# Side-chain changes in a minibinder against a putative phosphatase

The target is a putative haloacid dehalogenase-like hydrolase phosphatase from Alphaproteobacteria.

Target sequence: MTLIIFDCDGVLVNSEEIYLAAELAFLASAGVILERDVYTDTFMGLSPPMWQARLQSIIAEKRSAPLPPNFFARLDDHSTAQLEIHLAALPGARHTIGGLTALRCVASSTPSVRLRWKLQETGLIGLFDPHIFSSDMVLNGKPAPDLFLHAAAVMGVQPGDCVVVEDSVNGVMAGKAAGMQVIGFTAGAHCAGNHGDRLAMAGADRIVCSYGDLATALNGLGAQ

Starting minibinder sequence: MSGDENMSDEHMDRVLDRMLERIRRDYERTGDLEKLEVYIAIAIEFVEFFARTRRERRERRAAQ

Co-folded model of the target and the binder:
């Protein structure tokens, strides 16, 4: 029996594209202009501390003045506001997931109430409910394996029979730490860039960049 | 993995070993120096992350 465990952000919903656009716009308003493709190659897939450290280094190269106070908190507020306006399911997500015969669930770092909101707003909740798991249900979030082990235990599936679909370094590491197979998902134009390389280096067993390719990869792993 | 895989030192070491092997094999196959530089930069990101994780775990144990 195979269980497919989906991350939410950047796998089911377009939150990563929204965050990227919001981050670029917010940086530009602070006088830091970065090309979109350069930003994507530099930052996509990084854990939050890796992202912040790398961004601070780039800002120091481009600005002589210190960052405005509360810069990262205000960026987060801006990104959250943009998410609430533009959140949508990724292309192909509903169709591909609706056609699966394997067991499936969601496991996300997003708190439970917010995660359910994201799934409702994008029309995906009916594909997963009641099998929706959040980091607020476990002691240690990604990259610790706790969330994925919890999901597998509740679903009654051994870790070796689970396939994780993830777009982040932390999520890939969590899935491998749980003893699971991991498909790195790099939706959109970033399939061949550093994002996919980071996921592969973190231990992803396969990299896919569309729901069509994901369906093929799942079928090849016995998720039939 | 048993239920004791909270990014144990052994797990972090296995990730680093597989990463280095992937870098070696990719370069042998392609000879692509630009890709090698990208992979090395990524490997450094992971080494730094694992070092912080080990330090934080030791500090938590010492606080007991």
């Amino acid at each position: 029996m195979t269980l497919i465990i989906f991350d939410c952000d950047g796998v089911l919903v377009n939150s990563e594209e929204i965050y990227l656009a919001a981050e670029l716009a917010f940086l530009a308003s602070a006088g830091v202009i970065l090309e979109r493709d350069v930003y994507t190659d530099t930052f996509m897939g990084l854990s939050p501390p890796m992202w912040q450290a790398r961004l601070q280094s780039i800002i120091a190269e481009k600005r002589s003045a210190p960052l405005p106070p509360n810069f990262f908190a205000r960026l987060d507020d801006h990104s959250t506001a943009q998410l609430e306006i533009h959140l949508a399911a990724l292309p192909g997500a509903r169709h591909t997931i609706g056609g699966l015969t394997a067991l499936r669930c969601v496991a996300s770092s997003t708190p439970s109430v917010r995660l359910r909101w994201k799934l409702q707003e994008t029309g995906l909740i009916g594909l997963f409910d009641p099998h929706i798991f959040s980091s607020d249900m476990v002691l240690n979030g990604k990259p610790a394996p706790d969330l994925f082990l919890h999901a597998a235990a509740v679903m009654g599936v051994q870790p070796g029979d689970c396939v994780v679909v993830e777009d982040s370094v932390n999520g890939v590491m969590a899935g491998k730490a749980a003893g699971m197979q991991v498909i790195g998902f790099t939706a959109g134009a970033h399939c061949a860039g550093n994002h996919g390389d980071r996921l592969a280096m973190a231990g992803a067993d396969r990299i896919v960049c569309s729901y069509g390719d994901l369906a093929t990869a799942l079928n090849g792993l016995g998720a039939q | 993995m048993s239920g004791d895989e909270n990014m144990s030192d052994e797990h972090m070491d296995r990730v680093l070993d597989r990463m280095l092997e992937r870098i070696r094999r990719d370069y042998e196959r392609t000879g692509d120096l630009e890709k090698l530089e990208v992979y090395i930069a990524i490997a450094i990101e992971f080494v730094e992350f694992f070092a912080r994780t080990r330090r934080e775990r030791r500090e938590r144990r010492a606080a007991q």

All structures and outcomes here are computed rather than measured, with each effect judged by comparing predicted interfaces.

1. We begin with Ile42Gly, in the binder's second helix, and predicted affinity falls against the starting design, our reference. The model places neither version reliably on the target, so contacts cannot tell us why. Glycine removes a hydrophobic side chain and tends to loosen helices, and either effect could matter.

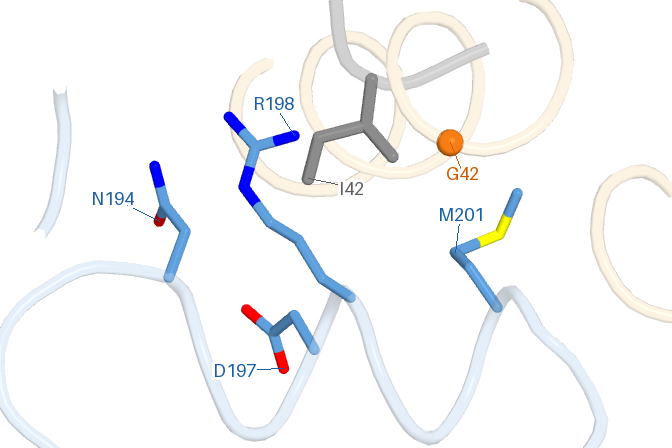
Ile42Gly, with the old side chain in gray, the new residue in orange, and target residues Asn194, Asp197, Arg198 and Met201 in blue. These views use one predicted model apiece and draw its polar contacts as dashes; the text follows the consensus of the predictions, so the two can differ.

2. Val38Ile, a turn earlier in that helix, leaves predicted affinity about the same. It adds one carbon to a branched hydrophobic side chain, and the binder's placement remains uncertain. We keep Val38.

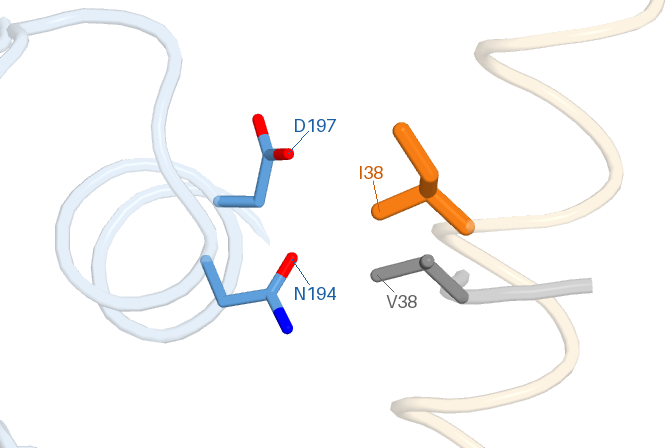
Val38Ile, shown with target residues Asn194 and Asp197.

3. Phe46Ile, also in the second helix, is expected to hurt. There is no dependable picture of the complex to consult, though the smaller, branched isoleucine may be a poor substitute for a broad aromatic ring. The reference stands.

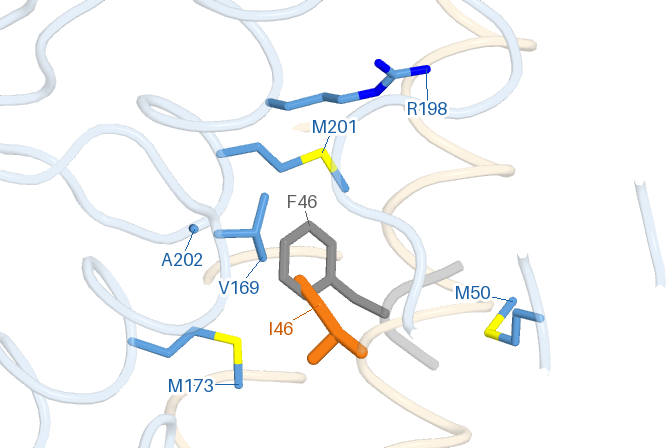
Phe46Ile, with target residues including Val169, Met173, Met201 and Ala202.

4. In the binder's N-terminal loop, Met7Trp makes no appreciable difference to predicted binding. A flexible side chain gives way to a bulky double ring, yet the binder still finds no well-defined position. Met7 stays.

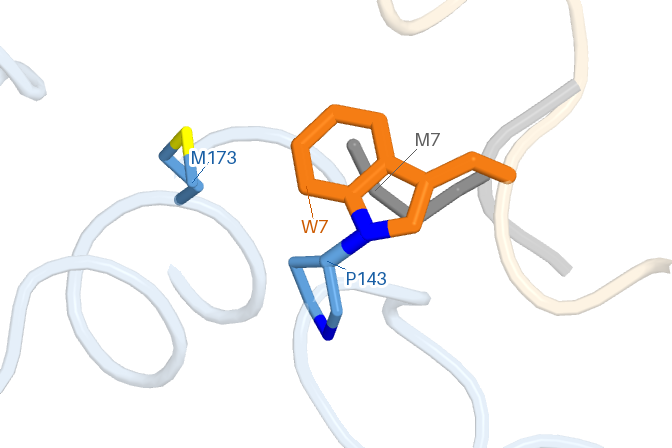
Met7Trp and target residues Pro143 and Met173, with the old binder laid onto the new pose.

5. The candidate carrying Glu45Val, in the second helix, is less likely to bind, by the model. Both complexes are too uncertain to assign contacts. Losing the negative charge may be costly, as may valine's weaker preference for helices, and we retain the glutamate.

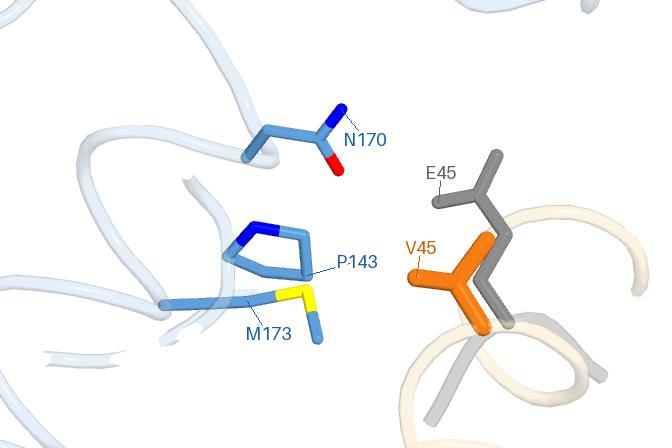
Glu45Val and target residues Pro143, Asn170 and Met173, with the old binder laid onto the new pose.

6. Back in the N-terminal loop, Asp4Leu brings a predicted gain. The binder now adopts a defined position on the target, although Leu4 itself makes no consistent contact there. Trading a charge for a hydrophobic group may alter how the loop settles, but direct contacts do not explain the result. This candidate becomes the reference.

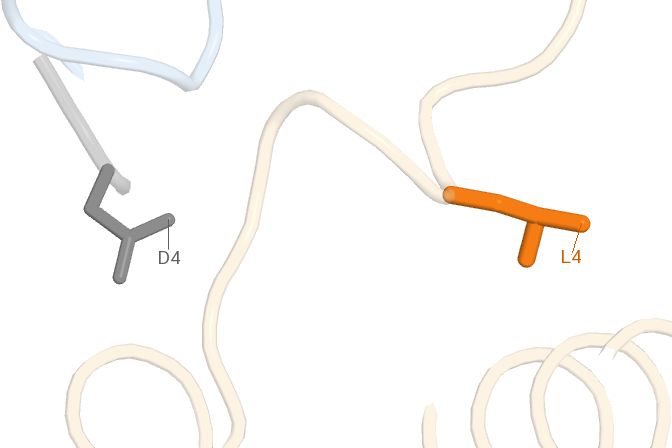
Asp4Leu, with the old binder laid onto the new pose and no target residue near enough to draw.

7. With Phe46Met, predicted affinity falls. In the reference, the binder's Phe46 rests against target Val169 and Ala202, whereas with methionine the model can no longer place the binder reliably. Methionine is hydrophobic too, so this suggests that the ring's size and rigid shape matter. Phe46 stays.

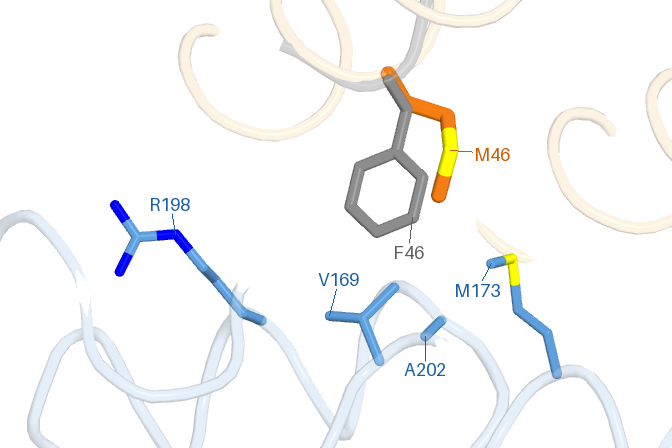
Phe46Met, laid onto the earlier design's pose, with target residues Val169, Met173, Arg198 and Ala202.

8. Arg18Gly, in the first helix, comes out about neutral in the prediction. The arginine sits near another positive charge, target Lys176, while glycine makes no lasting contact. Elsewhere, binder Asn6 loses a backbone hydrogen bond with target Ala144, and binder His11 loses its packing against target Pro143. Relief from repulsion may be offset by these losses, and the change is not carried forward.

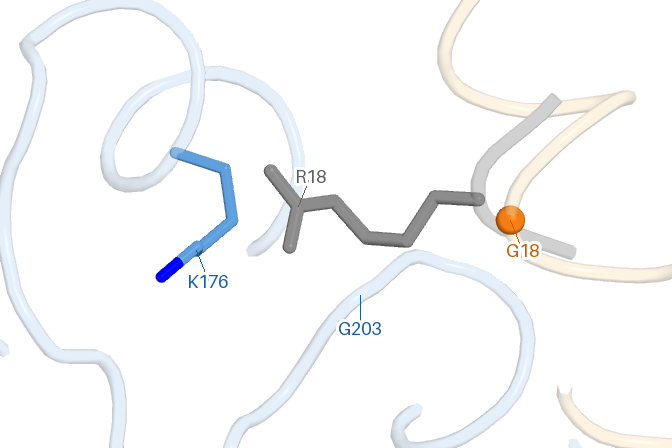
Arg18Gly, shown with target residues Lys176 and Gly203.

9. Tyr39Leu, in the second helix, is expected to help. Both side chains lie against target Asp197 and Met201, and binder His11 gives up a hydrogen bond to the backbone of target Met173, so the contacts alone do not account for the gain. Perhaps the compact leucine fits beside the target's Met201 more comfortably. We take this candidate as the reference.

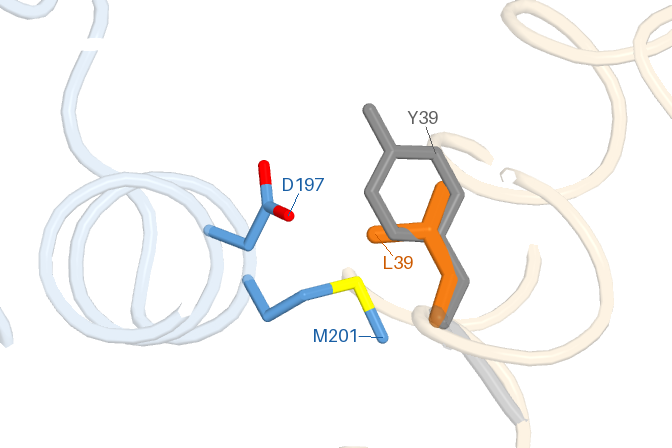
Tyr39Leu, shown with target residues Asp197 and Met201.

10. Phe46Ala gives a large predicted loss. The ring that covers target Val169 and Ala202 shrinks to a methyl group, and the binder's placement becomes uncertain. Since alanine suits helices well, missing hydrophobic bulk is a likelier cause than a weakened helix. We keep the ring.

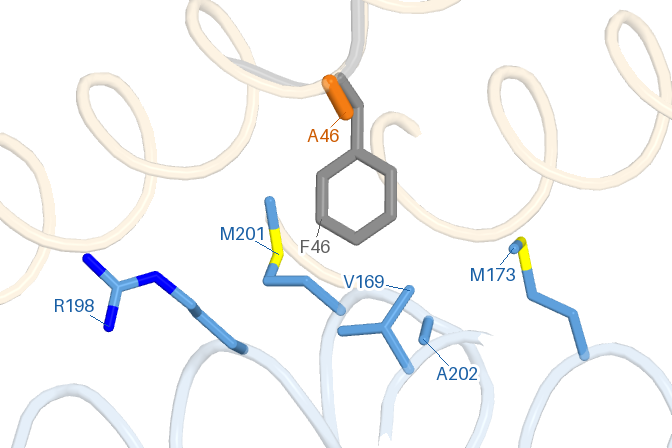
Phe46Ala, laid onto the earlier design's pose, with target residues including Val169, Met201 and Ala202.

11. Further along the second helix we have Phe49Glu, and predicted affinity rises. The phenylalanine presses against target Pro49 and Met50, whereas glutamate only grazes target Ser47 and Met50. New contacts appear in the binder's loop: Met1 meets target Val169, the backbone of Ser2 hydrogen-bonds to target Asn170, and Leu4 settles against target Pro143. Replacing the ring with a group that favors water may leave the loop room to dock. This candidate is now the reference.

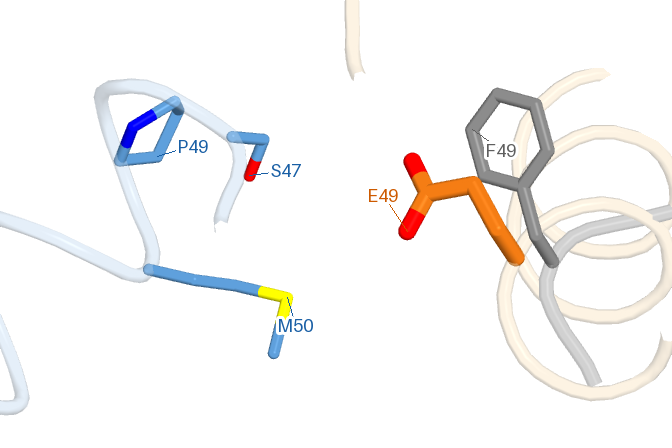
Phe49Glu, shown with target residues Ser47, Pro49 and Met50.

12. Leu39Lys makes the design less likely to bind, by the model. We might imagine lysine pairing with target Asp197, but it loses leucine's contact with that residue and keeps only target Met201. Packing also disappears between binder Leu4 and target Pro143, and between binder Arg22 and target Met201. The position seems to prefer an uncharged side chain, and Leu39 stays.

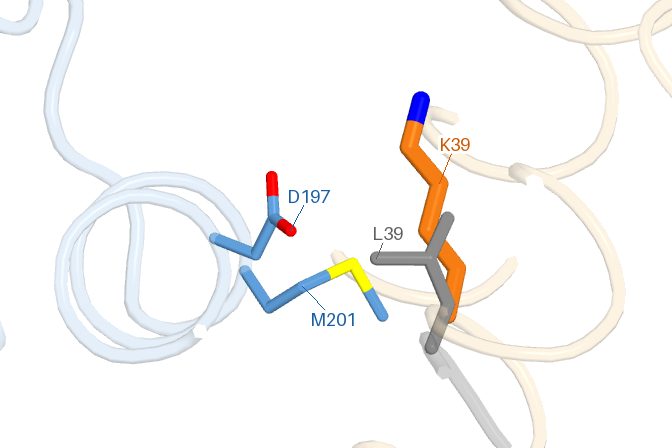
Leu39Lys, shown with target residues Asp197 and Met201.

13. Ile42His is a predicted loss. Isoleucine nestles among target Asp197, Arg198 and Met201; histidine keeps the first two but exchanges Met201 for Asn194. Binder Leu4 and Arg22 again lose their packing against target Pro143 and Met201, respectively. Together with the glycine result, this suggests a need for a nonpolar side chain that reaches the target's methionine. The reference is unchanged.

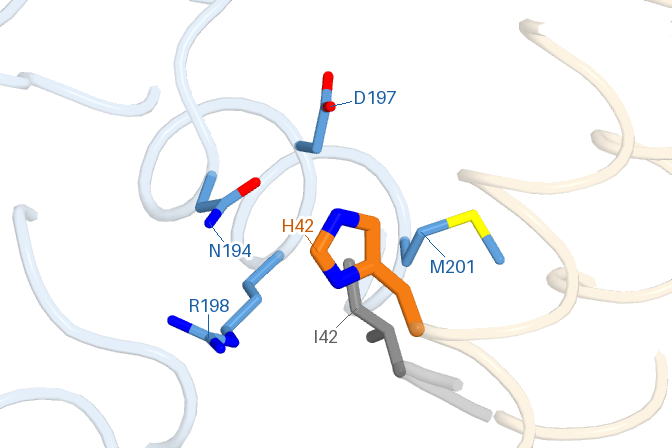
Ile42His, shown with target residues Asn194, Asp197, Arg198 and Met201.

14. Near the tip of the binder's loop, Ser2Tyr leaves predicted affinity roughly level. Tyrosine preserves the contact with target Ser47 and the backbone hydrogen bond to target Asn170, and it also reaches target Leu46 and Pro48. The added surface brings no evident benefit, perhaps because this position works mainly through its backbone. We keep serine.

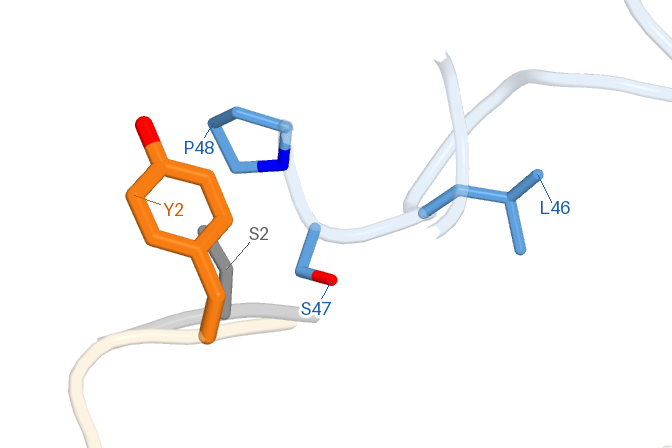
Ser2Tyr, shown with target residues Leu46, Ser47 and Pro48.

15. His11Ile, in the first helix, is expected to hurt. Histidine spans target Met173 and Ala177, while isoleucine touches only Ala177, and binder Leu4 comes away from target Pro143. A flat ring appears to fit this surface better than a branched group, even a more hydrophobic one. His11 remains.

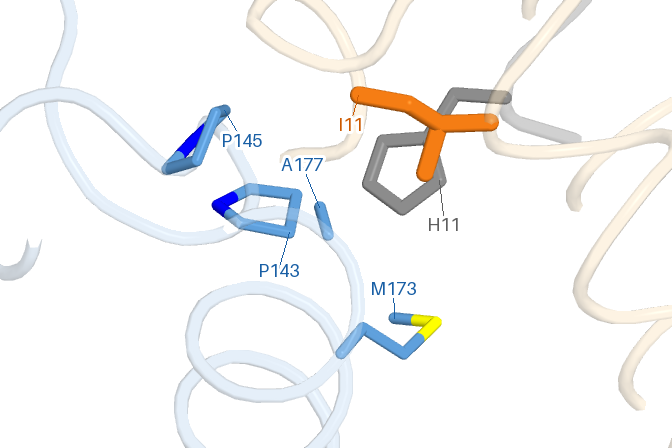
His11Ile, shown with target residues Pro143, Pro145, Met173 and Ala177.

16. With Phe46Val, predicted affinity falls sharply. In this reference the phenylalanine lies against target Val169, Met201 and Ala202, and valine holds none of those contacts. It is probably too short to reach the patch, in keeping with the large loss for alanine and the lesser losses for isoleucine and methionine. The change is set aside.

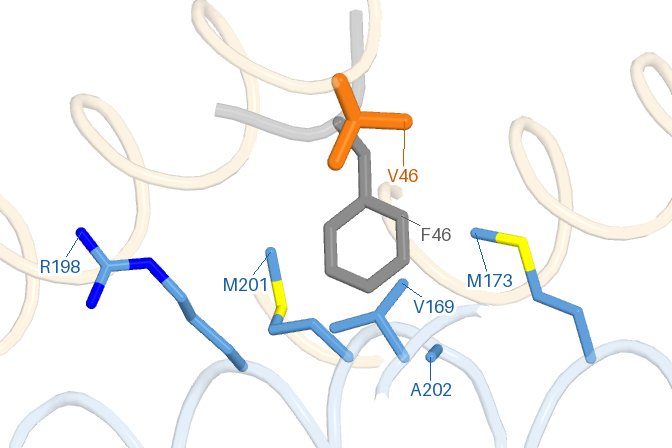
Phe46Val, shown with target residues Val169, Met173, Arg198, Met201 and Ala202.

The best design overall is candidate 11, which carries Asp4Leu, Tyr39Leu and Phe49Glu. By the model, it is far more likely to bind than the starting design, and its interface is predicted with confidence.

Final sequence: MSGLENMSDEHMDRVLDRMLERIRRDYERTGDLEKLEVLIAIAIEFVEEFARTRRERRERRAAQ

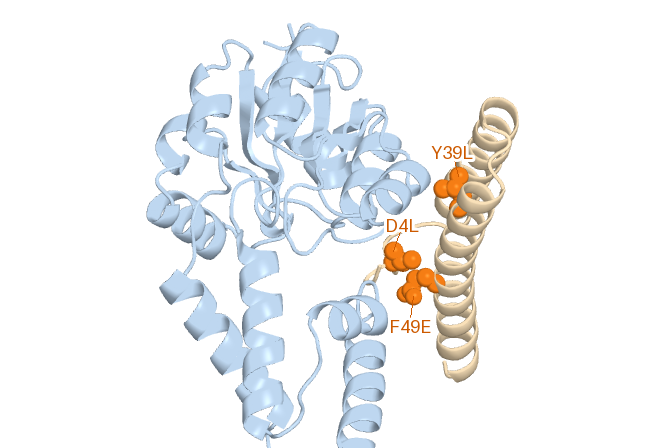
The whole final complex, with the target in pale blue, the binder in pale orange, and side chains that differ from the start as orange spheres.

So what does this target want from a binder? The predictions favor hydrophobic packing on the target helices that carry Val169, Met173, Met201 and Ala202. On the binder's second helix, they prefer a large aromatic ring at position 46, where every replacement tried does worse, along with aliphatic side chains such as isoleucine at 42 and leucine at 39. From the first helix, binder Met19, Arg22 and Ile23 also gather around target Met201, while binder His11 covers target Met173 and Ala177.

Around that center, the modelled complex has salt bridges from binder Lys35 to target Asp197 and from binder Glu45 to target Arg198. The first is untested, and the second is consistent with the predicted loss for Glu45Val. The binder's loop adds backbone hydrogen bonds to target Gly45 and Asn170. Leucine is favored over aspartate at binder position 4, and glutamate over phenylalanine at 49, possibly because both help that loop settle.

The predictions argue against shrinking the binder's Phe46, putting glycine or histidine at 42, placing lysine at 39, or exchanging His11 or Glu45 for a branched hydrophobic residue. They give no reason to add bulk at positions 2, 7 or 38, and favor instead side chains whose shape fits the patch around the target's Val169 and Met201.